The starting design is an 80-residue minibinder that rests against a largely helical face of its target, a Roadblock/LAMTOR2 domain-containing protein from a Candidatus Bathyarchaeota archaeon.

Target sequence: MGDPVEEKVKRVLKTLDLAGITIHIYVERFENAYLVLISEDGVRLGTLVCSIRLREGLTRSTTLLGWKSEIQARMLAEKISHETGLITLLSVNLDEERLQKNLQGIVETLIRCLEEVKG

Starting design: NLSGNISKEEFKRELFEVVLLYFLEYGPALGFSAEEVIKKMAKKSPLFQKLKKLAEKNPELKKEFESVMSQSILIANMEN

Backbone model:
Amino acid sequence: MGDPVEEKVKRVLKTLDLAGITIHIYVERFENAYLVLISEDGVRLGTLVCSIRLREGLTRSTTLLGWKSEIQARMLAEKISHETGLITLLSVNLDEERLQKNLQGIVETLIRCLEEVKG
Amino acid sequence: NLSGNISKEEFKRELFEVVLLYFLEYGPALGFSAEEVIKKMAKKSPLFQKLKKLAEKNPELKKEFESVMSQSILIANMEN
């Protein structure tokens, strides 16, 4: 019914410190979308992809900017949109080798961020 | 349409693309686990079959194949 939007726009920033590398994971929840930034050496934009679930069983994504880790970024964004039904705008500013080596920790941290902004 | 002299980067891109396609079409939204999607891909995708055969013949590509598959499974199982 007239339940207020559970919260205002929620956002979280977490850091993942791995062997001298600091990875920042920022997640912001809008009413209809997530903004996700995964970056090293600050909160920065890199490769930028957009994903949307058009209907159950059909999720589409496209690259808006950049080329590094493009496919992993698209997979991450599509997974989020698939699970949530929300638009996902996702940016990765992280060397491909570092993304690959740290993907487990990044995914685990991203899950925690998504939980926190979900409510 | 792959040649036998595919670069490591081109191999990774092609493999990720076919995996992305199958996870979108058959993935959790259709009730299939990552393993089930991989089995369907292995049975139905000539491209995946060709990429797998290339990986079996080339140790460097085999490393990339295993890396792509493990990354893809990890992402596919996010929040599951």

Binder helix 1 lays F16, L20, L24 and P28 along the target helix that carries I71, M75, E78 and H82, while binder K12 and E17 form salt bridges with target E96 and R74, respectively. Binder helix 4 and the loop after it cover a mostly hydrophobic patch that includes target L76, L103, V107 and I111. All structures and binding outcomes here are computed predictions, not measurements.

## Q71V/M78F

The modeled complex suggests that Q71V/M78F greatly loosens binding relative to the starting design. Originally, binder Q71 in helix 4 rests on target Q100 and L103, and binder M78 in the loop lies among target K79, V107, L110 and I111. The mutant cannot be placed reliably, so its contacts offer no explanation.

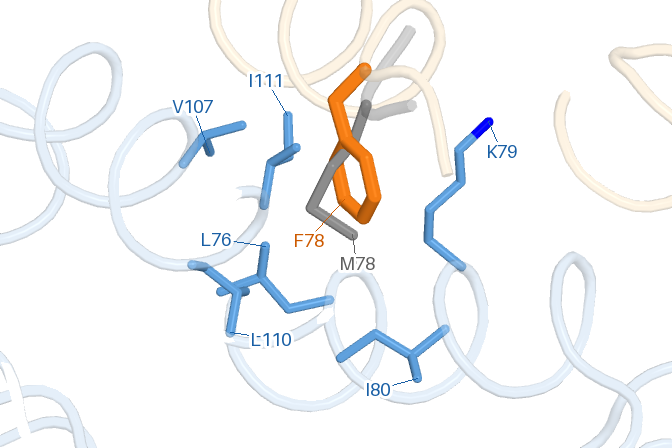
Binder M78F, with the old side chain in gray, the new one in orange, and target residues including K79, V107 and I111 in blue. Each close-up shows one of several predicted models, with close polar atoms joined by dashes; the text goes by what most predictions agree on, which may be fewer bonds.

## Q71S/A76Q

With Q71S/A76Q in place, the binder is predicted to fall far short of the starting design. Serine shortens the side chain that meets target Q100 and L103, while glutamine adds bulk where the helix 4 backbone hydrogen-bonds to target K79. No dependable pose emerges, and either mutation could be responsible.

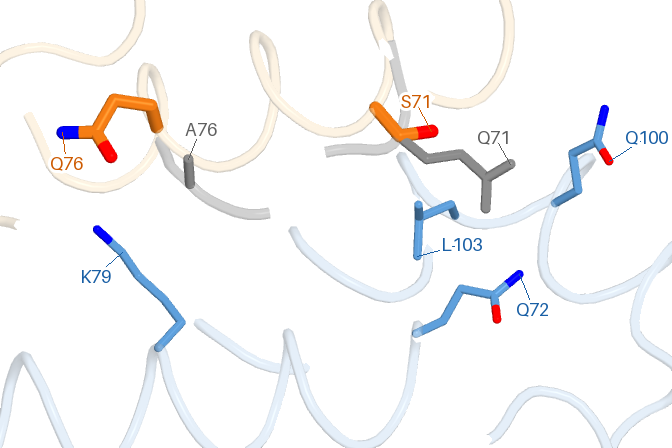
Binder Q71S/A76Q, laid onto the starting pose beside target Q72, K79, Q100 and L103.

## R13F/L20R

The predicted affinity conferred by R13F/L20R exceeds that of the starting design. In helix 1, R13 has no steady partner, whereas F13 lies against target I71. Binder R20 keeps the leucine's contacts with target M75 and E78, reaches I71 and R74, and forms a salt bridge with E78. Added packing and charge pairing plausibly outweigh repulsion from target R74, although neither mutation is tested alone. Both are carried forward in the best design so far.

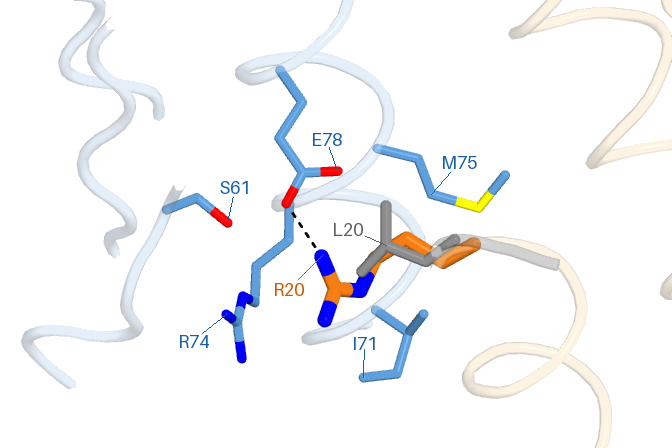
Binder L20R among target I71, R74, M75 and E78.

## L74Y

Modeling suggests that L74Y binds much more loosely than the best design so far. The helix 4 leucine touches target L103, Q104 and V107. Tyrosine loses L103, and binder M78 parts from target L76. The large, polar-tipped ring probably fits poorly enough to disturb neighboring packing.

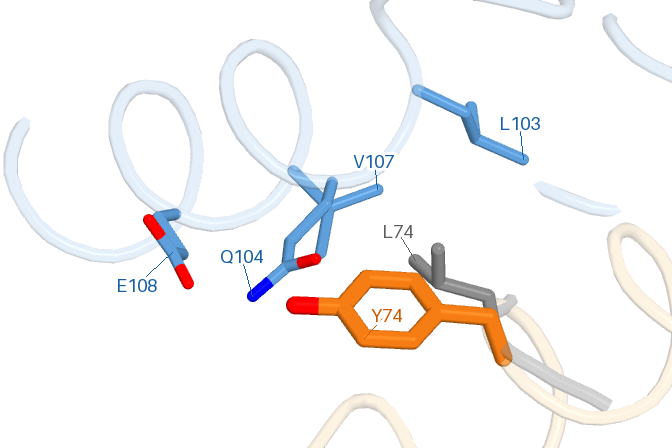
Binder L74Y beside target L103, Q104 and V107.

## R20N/E79F

With R20N/E79F, the binder is expected to roughly match the best design so far. Binder N20 trades the arginine's packing and salt bridge for a hydrogen bond to target E78. In the loop, binder E79 only grazes target I111, whereas F79 settles against target K79, I80, E83, I111 and L114. A loss at one site may cancel a gain at the other, and the mutant is not retained.

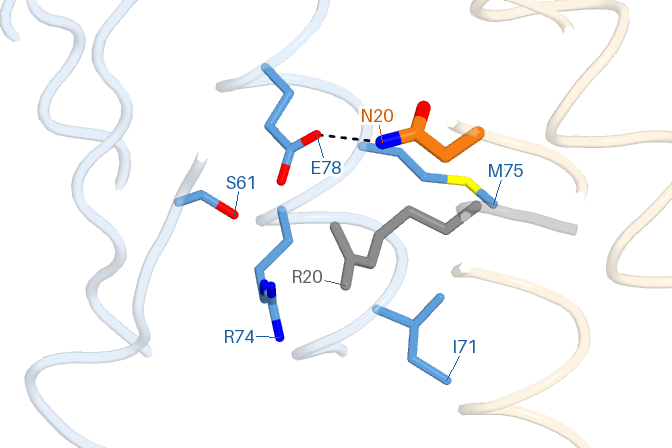
Binder R20N near target R74, M75 and E78.

## R20Y

The computed affinity with R20Y trails far behind that of the best design so far. The model finds no reliable placement for this mutant. Tyrosine cannot replace the arginine's salt bridge with target E78, and its rigid ring may suit the site less well than a flexible chain.

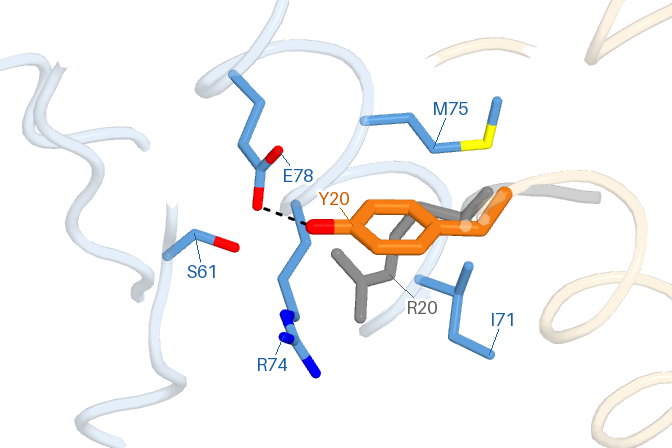
Binder R20Y with target I71, R74, M75 and E78.

## E17A/P28A

The modeled complex indicates that E17A/P28A weakens binding. In the best design so far, binder E17 only brushes target I71 and binder P28 rests on target H82. The alanines at these helix 1 positions do the same, so the contacts do not explain the loss.

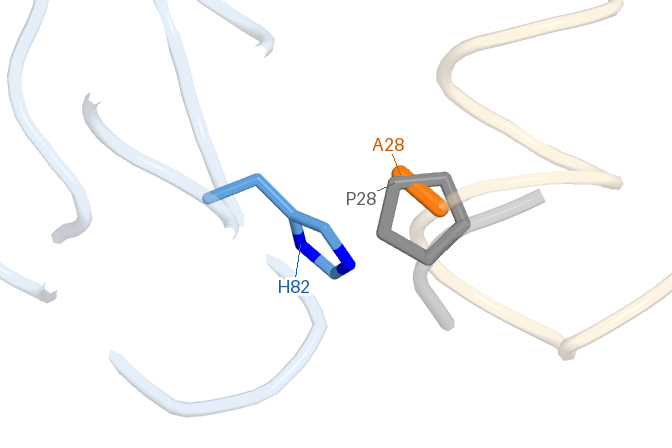
Binder P28A beside target H82.

## R20E

With R20E in place, the binder is predicted to underperform the best design so far by a wide margin. Glutamate still touches target M75 and forms a salt bridge with target R74, but it faces a like charge in target E78, the arginine's former partner. Binder L24 also leaves target T59. These costs apparently outweigh the gains, which include a salt bridge from binder E25 to target R60.

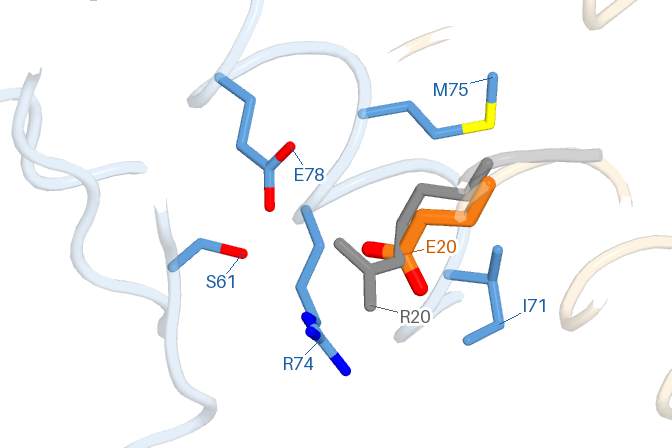
Binder R20E near target R74, M75 and E78.

## L24A

The predicted affinity with L24A falls far below that of the best design so far. Binder L24 in helix 1 packs against T59 on a target strand and E78 on a target helix. Alanine only skims these residues and target G57, which suggests that the leucine's bulk is needed to fill the space between them.

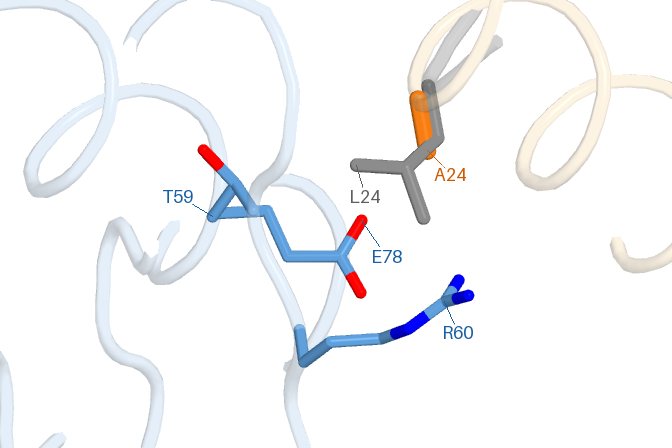
Binder L24A with target T59, R60 and E78.

## R20Q/M78E

Modeling suggests that R20Q/M78E sharply loosens binding compared with the best design so far. No trustworthy pose is available to separate the mutations. Glutamine removes the charge that pairs with target E78, and glutamate puts a charge where the binder's methionine meets hydrophobic target L76, V107 and I111. Either could be costly.

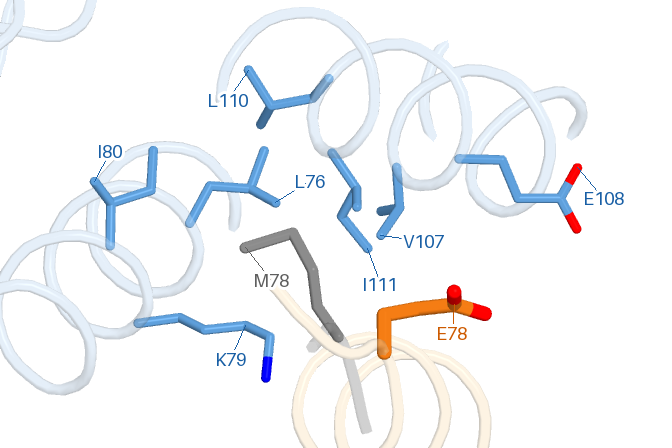
Binder M78E among target L76, K79, V107 and I111.

## L74A/M78L

Carrying L74A/M78L, the binder is expected to bind far more weakly than the best design so far. Binder A74 keeps target L103 and Q104 but no longer reaches V107. Binder L78 gains target I80 and L110 while losing L76 and the backbone hydrogen bond to K79. The loop remains well packed, which hints that the shortened helix 4 side chain matters, but the effects are not isolated.

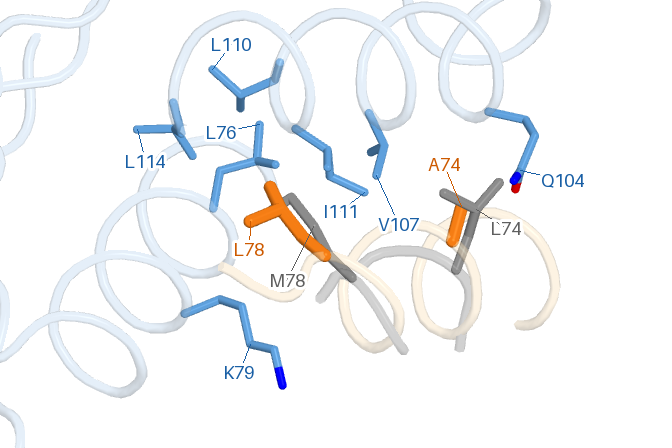
Binder L74A/M78L beside target L76, Q104, V107 and L110.

## F16H

The modeled affinity conferred by F16H is far lower than that of the best design so far. Binder F16 in helix 1 covers target I71 and Q72, whereas histidine keeps only I71. Binder R20 also loses its packing against target I71 and R74, and binder L24 loses target T59. The smaller, more polar ring seems to support the whole helix less well.

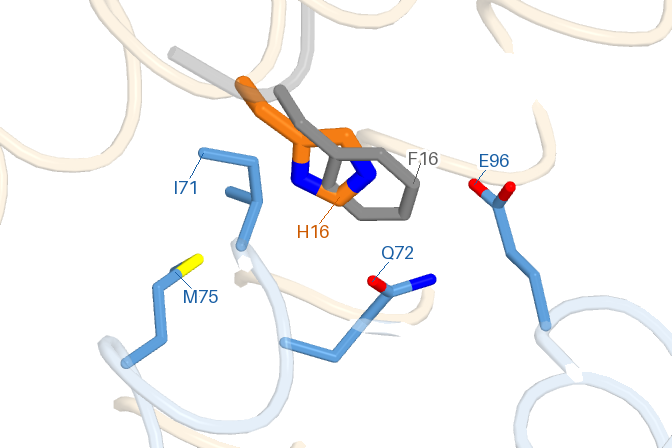
Binder F16H near target I71, Q72 and M75.

## F16L/Q71V

The modeled complex suggests that F16L/Q71V greatly weakens binding relative to the best design so far. Binder L16 still meets target I71 and Q72, and binder V71 still meets target Q100 and L103, although binder M78 loses target L76. The smaller side chains may pack less fully, but the contacts say little about so large a drop.

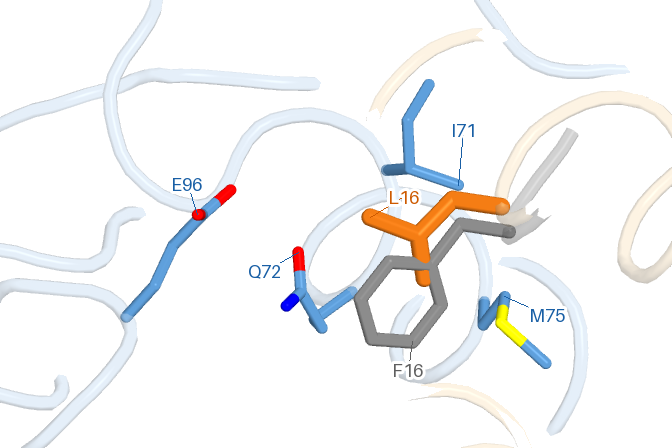
Binder F16L beside target I71, Q72 and M75.

## L74F

With L74F in place, the binder is predicted to lag far behind the best design so far. Phenylalanine retains target L103, Q104 and V107, yet binder M78 loses target L76 and binder N80 loses target L114. Since tyrosine fares similarly, aromatic bulk that unsettles the loop is a likelier cause than the tyrosine's hydroxyl.

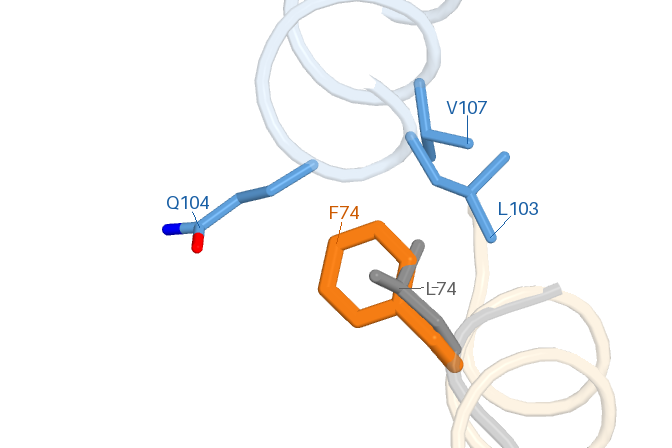
Binder L74F with target L103, Q104 and V107.

## Q71R/A76M

The computed affinity of Q71R/A76M trails that of the best design so far. Binder R71 keeps target Q100 and L103, adding a hydrogen bond to target Q72 and a salt bridge with target E96. However, binder K12 loses its own bridge to E96, so the new pairing may merely replace an old one. Binder M76 preserves the backbone hydrogen bond to target K79, and the cause of the net loss remains unclear.

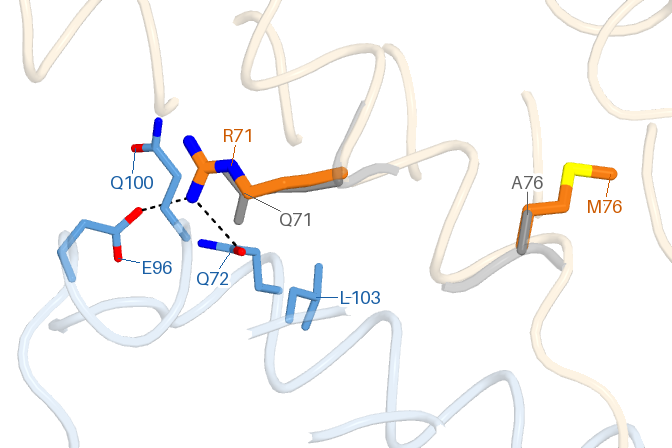
Binder Q71R/A76M with target Q72, E96, Q100 and L103.

## E79F/N80Q

The modeled complex suggests that E79F/N80Q tightens binding relative to the best design so far. Replacing a barely engaged glutamate, binder F79 spreads across target K79, I80, E83, I111 and L114. Binder Q80 gives up the asparagine's contacts with target E83 and L114, and binder M78 gains target L110 but loses its backbone hydrogen bond to target K79. Burial of the ring is a plausible source of the gain, and would imply that R20N offset it earlier, although E79F is never tested alone. Both mutations are carried forward.

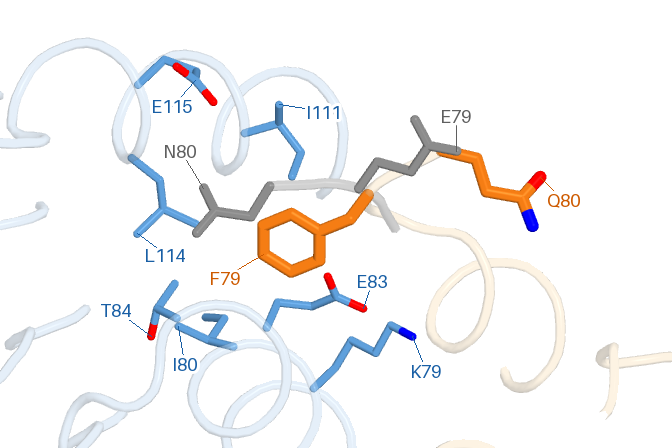
Binder E79F/N80Q among target K79, I80, E83, I111 and L114.

## P28Y

With P28Y in place, the binder is predicted to outbind the best design so far by a wide margin. Proline touches only target H82, whereas tyrosine also lies against target E78 and K79. The ring probably helps by covering more of the target helix, and removing proline may also favor binder helix 1, although alanine here, paired with E17A, brings no gain. The mutation is retained.

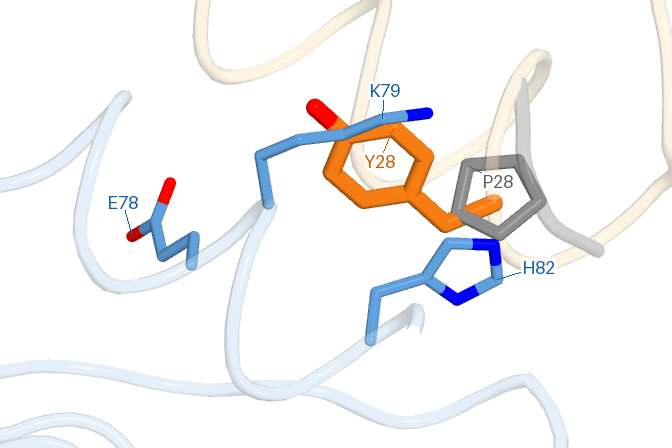
Binder P28Y beside target E78, K79 and H82.

## M78Q

The predicted affinity with M78Q falls far short of that of the best design so far. Binder M78 contacts target K79, V107, L110 and I111, but glutamine keeps only V107. Binder F79 picks up target L110, evidently without making up the difference. Glutamine is close to methionine in length, so its polar amide is the likely mismatch.

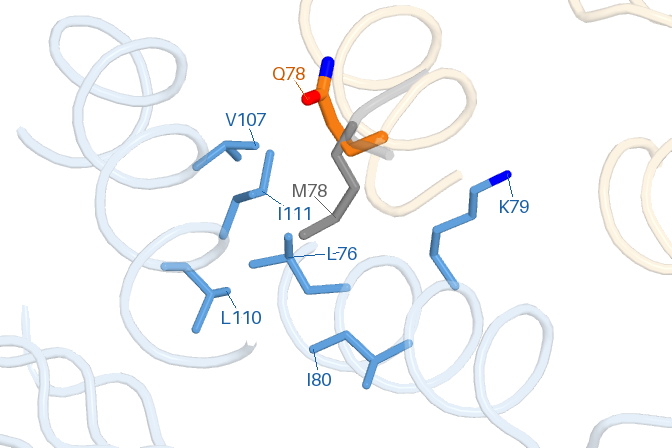
Binder M78Q among target K79, V107, L110 and I111.

## What the predictions favor

The best design overall carries R13F/L20R/P28Y/E79F/N80Q. Its interface is modeled with confidence, and it is predicted to bind far more tightly than the starting design.

Final design: NLSGNISKEEFKFELFEVVRLYFLEYGYALGFSAEEVIKKMAKKSPLFQKLKKLAEKNPELKKEFESVMSQSILIANMFQ

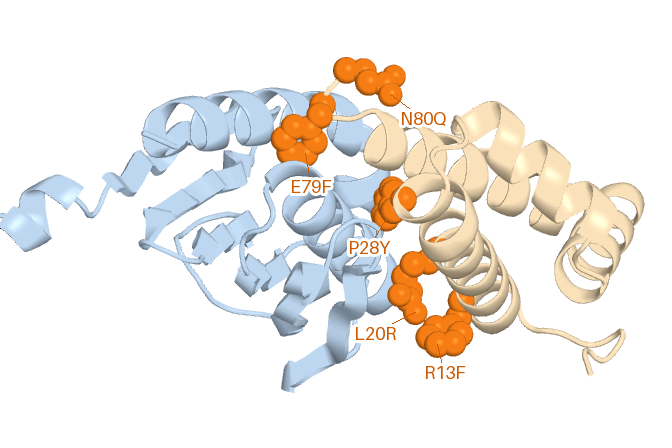
The final complex, with the target in pale blue, the binder in pale orange, and side chains that differ from the start as orange spheres.

Along binder helix 1, the predictions favor large side chains that cover the target helix: phenylalanine at 16 against target I71 and Q72, leucine at 24 between target T59 and E78, and tyrosine at 28 beside target H82. At binder position 20 they favor arginine, which combines packing with a charge complementary to target E78, though its gain is shared with binder F13. Glutamate or tyrosine at 20, histidine at 16 and alanine at 24 are each strongly disfavored.

In binder helix 4 and the loop, the predictions favor hydrophobic side chains of suitable shape: leucine at 74 against target L103 and V107, methionine at 78 against target V107, L110 and I111, and probably phenylalanine at 79 against target I80 and L114. Binder Q71 and A76 are best kept, although they are only changed alongside other mutations, and binder K12, S67 and I75 make contacts whose importance is untested. On this side of the interface, the clearest things to avoid are aromatic bulk at binder position 74 and a polar side chain at 78.